# Substitutions in a minibinder against the reductase component of p-hydroxyphenylacetate 3-hydroxylase

Target, from Dermatophilus congolensis: MNHDVTMSSGHLVAPDEYRHAMRRVAAGVSVLTTTDGRHDLAMTLNSVTSVSLDPPLQLAVIHNEARCLEALQESKHWIINVLPASARSLATRFAEVGRPSFGQLDRVDHSRSAEDLACLDVAIARFHCRLWAQYPGGDHTIVVGSVVRVEVPVVVGPGLFTYRGEMRSVD

Starting binder, 74 residues: SELAGLTDDEVYAIYMQVVIQEFKEFLQKAIAEHPGDVGTEEFHAIVAKDWAPKFAKKDENWEKFKKEFREANS

Predicted structure:
């Protein structure tokens, strides 16, 4: 069982731990959490993709107008919270456009990372990412993070995924 | 036939998944070919520079993809 382990800056997660956790991403919808220095910001993503196991690199595609993009470019850190099917309402909530910057995590149970980012309690996997590189992708930015820590619960429910814009359950 | 009903925005989302997969494969190849440089500013600049030509053709490639998609799923 993986536990939250404090690591020094620059340390990367072991390839076997990363590979195990990535199986849960292939099933799912995730919520990215980060900070703008004042507020916790969250956004729903279905674009999370593994690039490399060694070094452990994860890619996400974020619309250029998203506040989370500007925030993670400044904070240099984010968390990918992979969601279970039971968290469909959170996925819908954080997919909504035009949300205010304040109170995004109101009544959402979470703990804090070493970088003081929200770790969603409901997540069936959490990837702690440090900005490694970013590249243009049209009206989106391709953000690549190095994975410095993963958390994978021992017992999990079905994952949440999308098909043609509809959210569905998968075991 | 099911795909014939997709909006242009929905087809564009599929196109972007194709573009993302191409970038992923490009980056994986760059890591494999330059293992000693991975993570340096020079490595990142080279990746961005070599990727830019594909981005410069973005509008042309999108129009071709959309035309072929519509023809295949009419």
């Amino acid at each position: 069982m993986n536990h939250d382990v404090t690591m020094s800056s620059g340390h990367l997660v072991a390839p076997d731990e990363y590979r195990h956790a990535m199986r849960r991403v292939a099933a799912g919808v995730s919520v990215l959490t980060t900070t703008d220095g004042r507020h916790d910001l969250a956004m729903t993503l279905n674009s999370v993709t593994s690039v490399s196991l060694d070094p452990p690199l994860q890619l996400a595609v974020i619309h250029n107008e998203a506040r989370c993009l500007e925030a993670l470019q400044e904070s240099k850190h984010w968390i990918i919270n992979v969601l279970p099917a039971s968290a469909r309402s959170l996925a819908t909530r954080f997919a909504e456009v035009g949300r205010p910057s304040f109170g995004q995590l109101d009544r959402v149970d979470h703990s804090r990372s070493a970088e003081d980012l929200a770790c969603l309690d409901v997540a069936i996997a959490r990837f702690h990412c440090r900005l490694w590189a970013q590249y243009p992708g049209g009206d989106h930015t391709i953000v690549v993070g190095s994975v410095v820590r993963v958390e994978v619960p021992v017992v999990v429910g079905p994952g949440l995924f999308t098909y043609r814009g509809e959210m569905r359950s998968v075991d | 036939s099911e795909l014939a009903g997709l909006t242009d925005d929905e087809v564009y989302a599929i196109y972007m998944q194709v573009v993302i997969q191409e970038f992923k494969e490009f980056l994986q190849k760059a890591i494999a070919e330059h293992p000693g440089d991975v993570g340096t500013e020079e490595f990142h600049a080279i990746v961005a520079k070599d990727w830019a030509p594909k981005f410069a053709k973005k509008d042309e490639n999108w129009e071709k993809f959309k035309k072929e998609f519509r023809e295949a799923n009419s």

The site on the reductase comprised strands bearing Thr49, Val51, Leu59, Val61, Trp132, Tyr135 and Ile142, with adjoining loops around Gly138 and Arg164. The binder covered it with two helices. The first presented Ile20, Phe23, Lys24, Leu27 and Gln28, while the second ran along the target from Trp132 to Gly138.

None of these binders was made or assayed; all structures and binding effects are predictions. Each variant was built on and compared with the reference, meaning the best design up to that point.

1. Glu2Tyr had no predicted effect on binding. In the binder's opening loop, glutamate had formed a salt bridge with target Arg164. Tyrosine still lay against that arginine, suggesting that the charge pairing was dispensable. The starting design remained the reference.

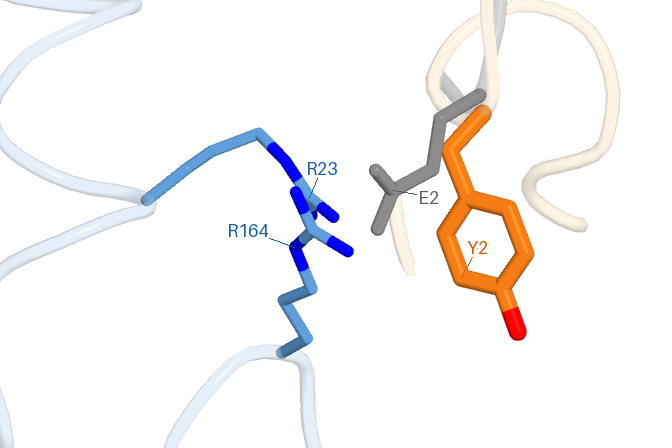
Glu2Tyr near target Arg23 and Arg164, with the old binder laid onto the new pose, the old side chain gray, the new one orange and target residues blue. These views use one predicted model apiece and draw its polar contacts as dashes; the discussion ignores those that don't recur across predictions.

2. Carrying Ile31Met, the binder was predicted to be stronger than the reference. Isoleucine, on the first helix, had only grazed the target, whereas methionine settled against target Pro55 and Leu57. Its longer, flexible chain probably reached this hydrophobic patch more easily, outweighing the lost packing between binder Gln28 and target Val51. The substitution was kept.

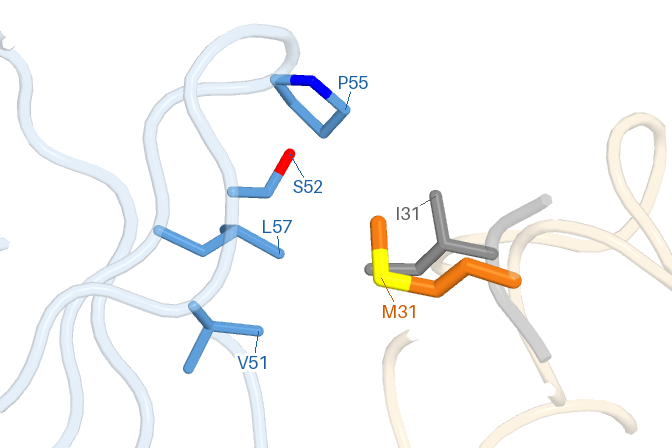
Ile31Met beside target Val51, Ser52, Pro55 and Leu57.

3. Once Phe55Met was introduced, the modelled binding became much tighter. This second-helix position shifted its contacts from target Gly137 and Gly138 to Pro136 and Gly137. A flexible nonpolar chain may follow that turn better than a rigid ring, although so modest a shift hardly explains the size of the gain. Met55 was carried forward.

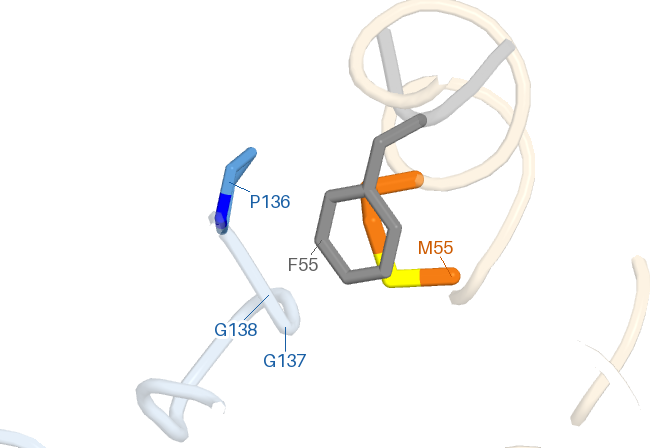
Phe55Met beside target Pro136, Gly137 and Gly138.

4. Relative to the reference, Trp51Val made for a far poorer predicted binder. Tryptophan, on the second helix, had rested on target Pro136 and Ile142 and hydrogen-bonded to the proline's backbone. Valine, short and lacking a side-chain donor, scarcely reached the proline, and binder Met16 also left target His140. Trp51 stayed.

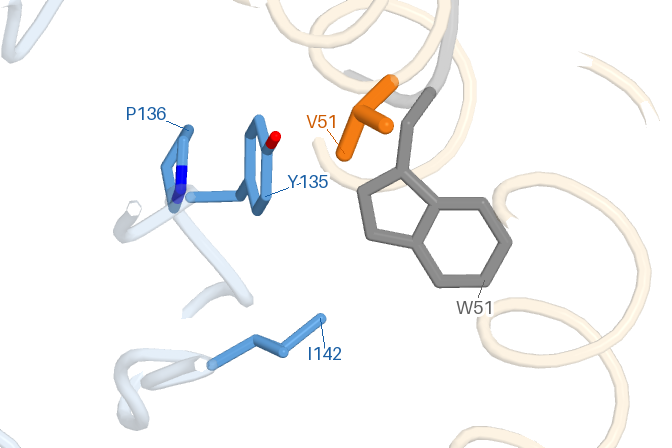
Trp51Val beside target Tyr135, Pro136 and Ile142.

5. Gly39Ser weakened predicted binding. Serine made no lasting target contact, and the binder's nearby Val38 and Phe43 both came away from target Trp132. Glycine may permit a bend in the loop between the helices that positions those side chains. It was retained.

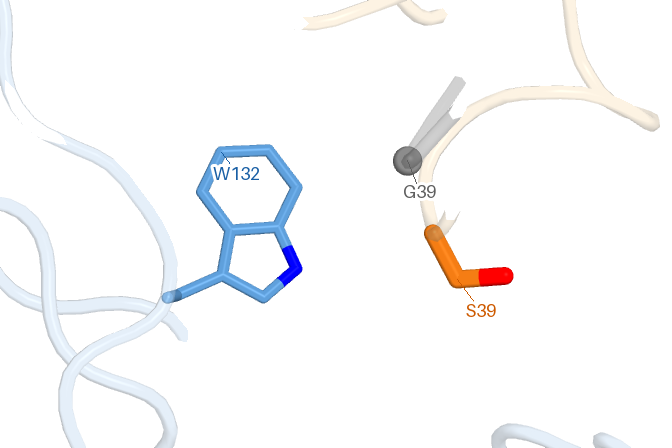
Gly39Ser near target Trp132.

6. With Glu2Thr and Ala48Glu, the binder was expected to be no different from the reference. Position 2 had no persistent contact before or after. On the second helix, Glu48 preserved alanine's contact with target Tyr135 and extended to Pro136, without evident benefit. Neither was adopted.

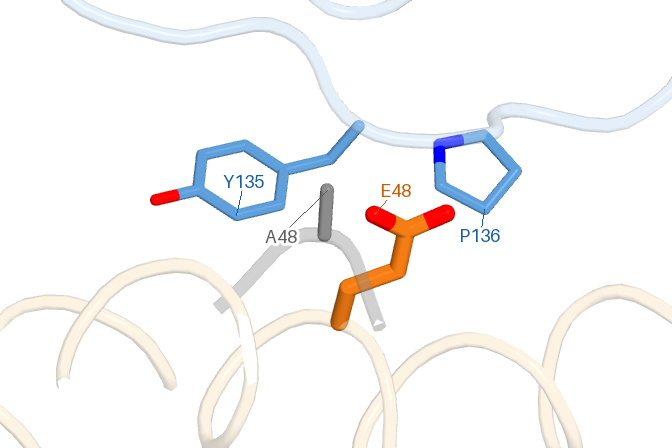
Ala48Glu beside target Tyr135 and Pro136.

7. Once Ile20Val and Met55Gln were introduced, the computed binding became weaker. The shorter valine held target Val61 but lost Ser47. Glutamine exchanged packing against target Gly137 for a hydrogen bond to the Gly138 backbone, and binder Lys58 lost its salt bridge to target Asp139. This variant alone could not separate the two substitutions, and both were dropped.

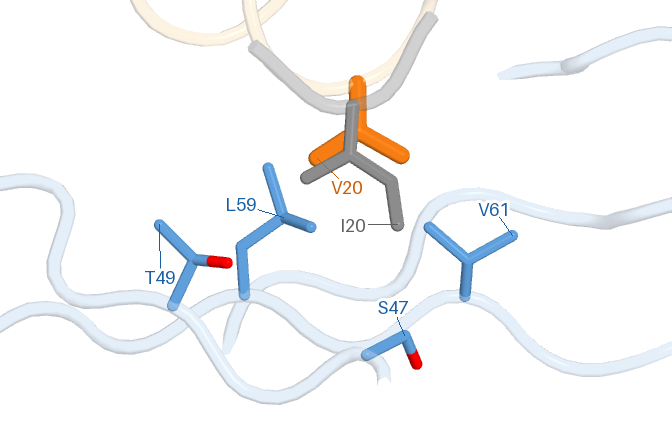
Ile20Val among target Ser47, Thr49, Leu59 and Val61.

8. Against the reference, Glu10Trp with Met31Thr gave a far poorer predicted binder. The variant could not be placed reliably on the target, so its contacts were unknown. Threonine may have been too short to reach target Pro55 and Leu57, but a bulky tryptophan at a previously unengaged first-helix position could also have interfered. The reference stood.

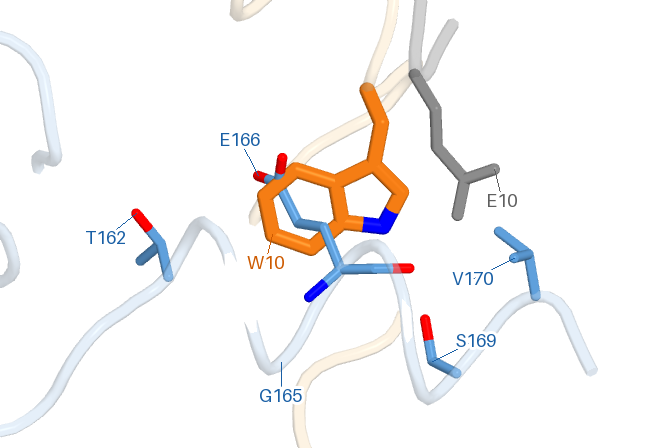
Glu10Trp near target Thr162, Gly165 and Glu166, with the variant laid onto the earlier design's pose.

9. Glu2Asp left predicted binding essentially unchanged. The previously free loop position gained a backbone hydrogen bond with target Arg164, while binder Ile20 lost contact with target Ser47. A bond near a flexible chain end may be worth little. Glu2 stayed.

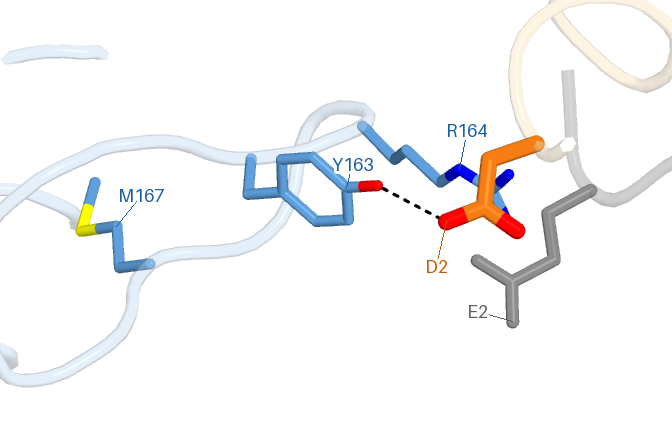
Glu2Asp near target Tyr163, Arg164 and Met167.

10. Carrying Lys24Ala and His44Asn, the binder was predicted to be much weaker than the reference. Alanine gave up lysine's packing against target Thr49 and its hydrogen bond to the Ser50 backbone. On the second helix, asparagine kept histidine's contacts with target Ala133 and Tyr135, but lost both the packing and the backbone hydrogen bond at Trp132. Several first-helix contacts also disappeared. Either substitution could have been responsible, and neither was kept.

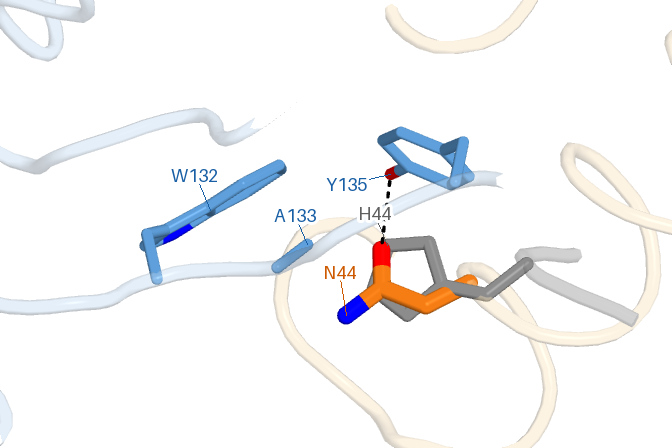
His44Asn beside target Trp132, Ala133 and Tyr135.

11. Once Glu10Arg and Lys24Met were in place, the modelled binding became far weaker. Arg10 only brushed the target around Arg164. Met24 still lay against target Thr49 but could not donate lysine's hydrogen bond to Ser50. That loss, shared with variant 10, suggested that the bond mattered, though neither variant isolated it. Both substitutions were discarded.

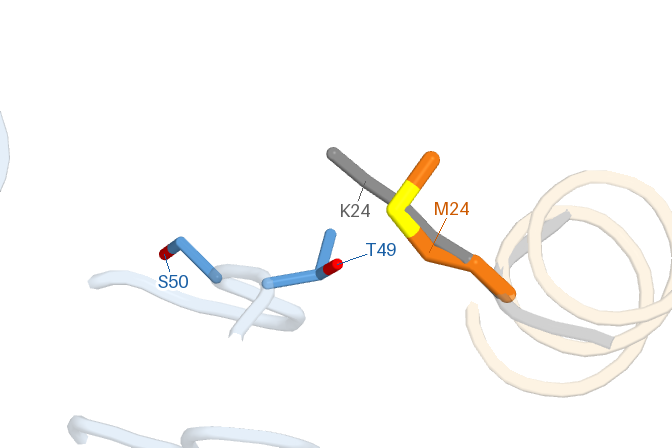
Lys24Met beside target Thr49 and Ser50.

12. Relative to the reference, Ile20Val alone gave an equivalent predicted binder. Valine again held target Val61 and lost Ser47, and the pose shifted. This tolerance pointed to Met55Gln, alone or in combination, as the liability in variant 7. The reference was unchanged.

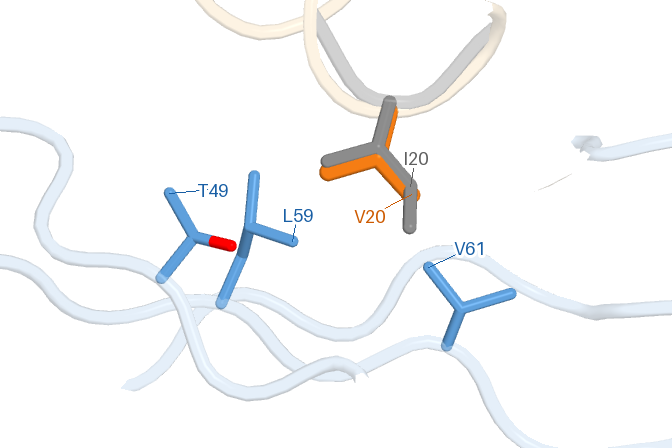
Ile20Val among target Thr49, Leu59 and Val61, with the old binder laid onto the new pose.

13. His44Arg with Lys58Glu had no appreciable effect on predicted binding. Arginine kept the packing against target Trp132 and Ala133 and the hydrogen bond to the Trp132 backbone, but not the bond to Tyr135. Reversing the charge at binder position 58 removed the salt bridge to target Asp139. Both lost interactions seemed expendable, although new packing elsewhere may have compensated. The pair was not adopted.

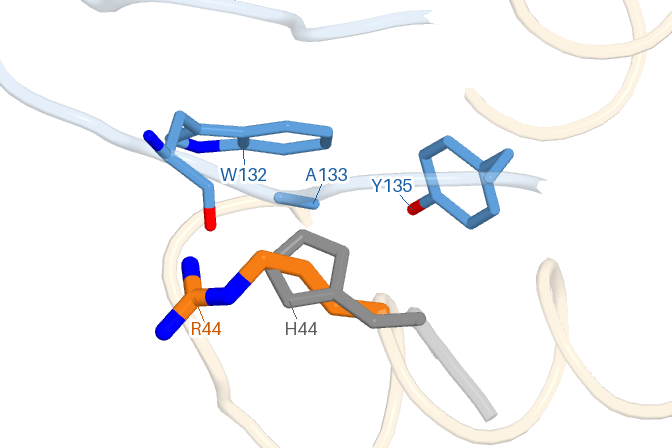
His44Arg beside target Trp132, Ala133 and Tyr135.

14. Bearing Phe43Gln and His44Phe, the binder was expected to be far weaker than the reference. Both original side chains had leaned on target Trp132. The substitutions removed an aromatic ring at one position and a hydrogen-bond donor at the next, but no dependable pose emerged to show which mattered. Both were dropped.

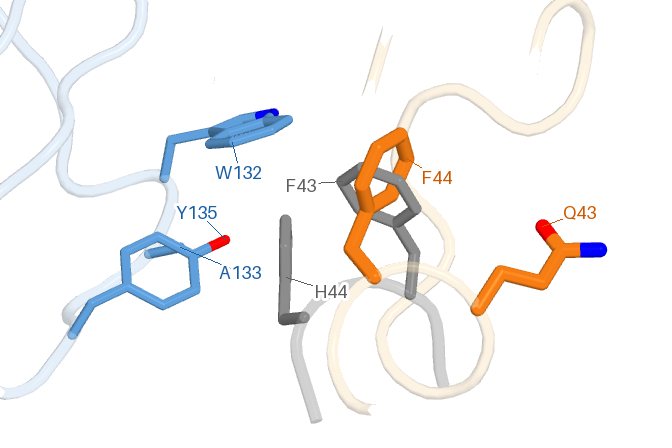
His44Phe and Phe43Gln near target Trp132, Ala133 and Tyr135, with the variant laid onto the earlier design's pose.

15. Once His44Phe was introduced by itself, the computed binding became far weaker. Phenylalanine still touched target Trp132 and Ala133 but formed neither of histidine's hydrogen bonds. Taken with the asparagine and arginine variants, this suggested that the bond to the Trp132 backbone was the important one. His44 stayed.

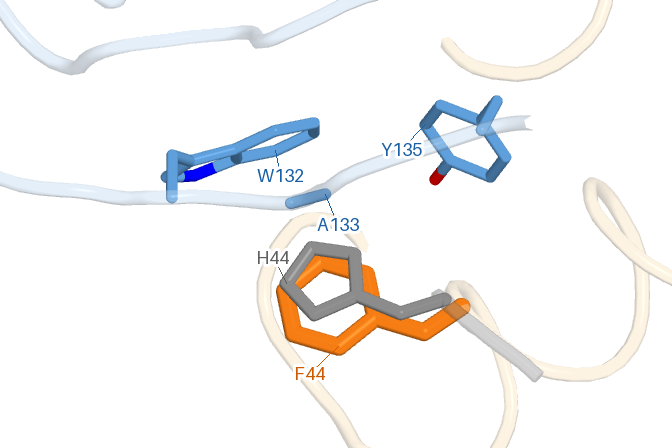
His44Phe beside target Trp132, Ala133 and Tyr135.

16. Compared with the reference, Leu6Trp yielded an equivalent predicted binder. Leucine had made no stable contact from the opening loop. Tryptophan lay against target Arg164, which also gained a backbone hydrogen bond with binder Gly5 and a salt bridge with binder Glu10. Contacts at this arginine again seemed to count for little, and Leu6 was retained.

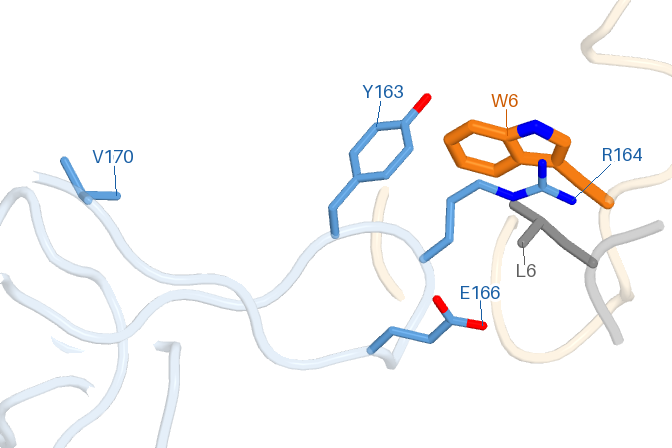
Leu6Trp near target Tyr163, Arg164, Glu166 and Val170.

17. Glu10Lys with Phe23Ile greatly weakened predicted binding. Lys10 gained a salt bridge to target Glu166. Ile23 preserved phenylalanine's contacts with target Leu59 and Ile142 but no longer reached Tyr135. Lost aromatic packing at the centre of the site was a plausible cause, though the charge reversal could not be excluded. Neither was kept.

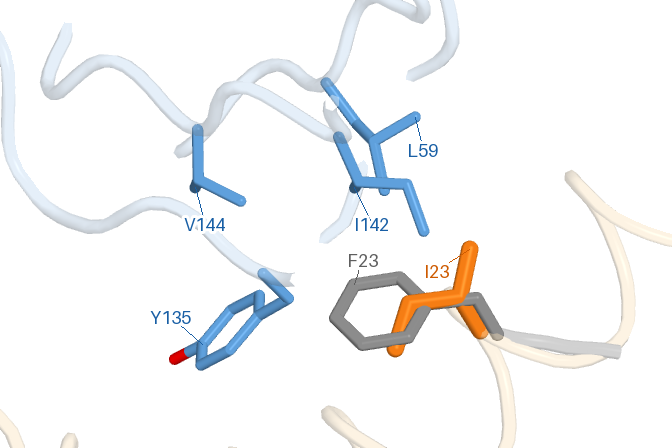
Phe23Ile among target Leu59, Tyr135, Ile142 and Val144.

18. Carrying Ile20Arg and Asp59Met, the binder was predicted to be stronger than the reference. Isoleucine had touched target Ser47 and Val61; arginine added Thr49, Leu59 and a hydrogen bond to the Ser47 backbone, as suits a long chain with a polar tip. On the second helix, Met59 met target Gly138 where aspartate had been unengaged, while binder Lys58 lost its salt bridge to target Asp139. The gain could not be assigned to either substitution, and both were kept.

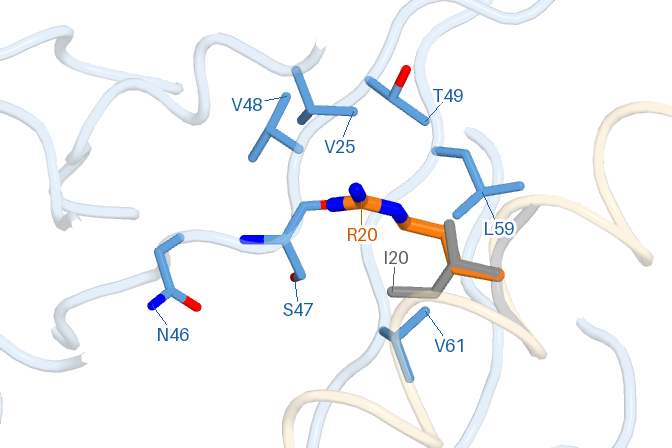
Ile20Arg among target Ser47, Thr49, Leu59 and Val61, with the old binder laid onto the new pose.

The best design combined Ile20Arg, Ile31Met, Phe55Met and Asp59Met. Its interface was modelled with confidence, and it was predicted to bind far better than the starting design.

Final binder: SELAGLTDDEVYAIYMQVVRQEFKEFLQKAMAEHPGDVGTEEFHAIVAKDWAPKMAKKMENWEKFKKEFREANS

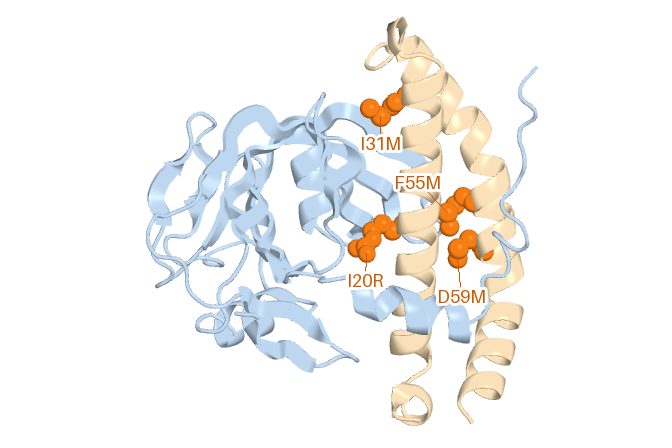
The whole final complex, with the target pale blue, the binder pale orange and side chains that differ from the start as orange spheres.

The predictions favored nonpolar coverage of the target's strands, secured by hydrogen bonds to its backbone. The clearest support was for methionine at binder position 31 against target Pro55 and Leu57, tryptophan at 51 and methionine at 55 around target Pro136, and a donor such as histidine at 44 that reached the target's Trp132 backbone. Paired substitutions gave less certain support to the binder's aromatic Phe23, its long donors Lys24 and Arg20, and its Met59. The predictions disfavored shrinking binder Trp51, replacing loop Gly39 with serine, and trading hydrogen bonds to the target backbone for packing alone. Extra contacts with target Arg164 brought no predicted gain.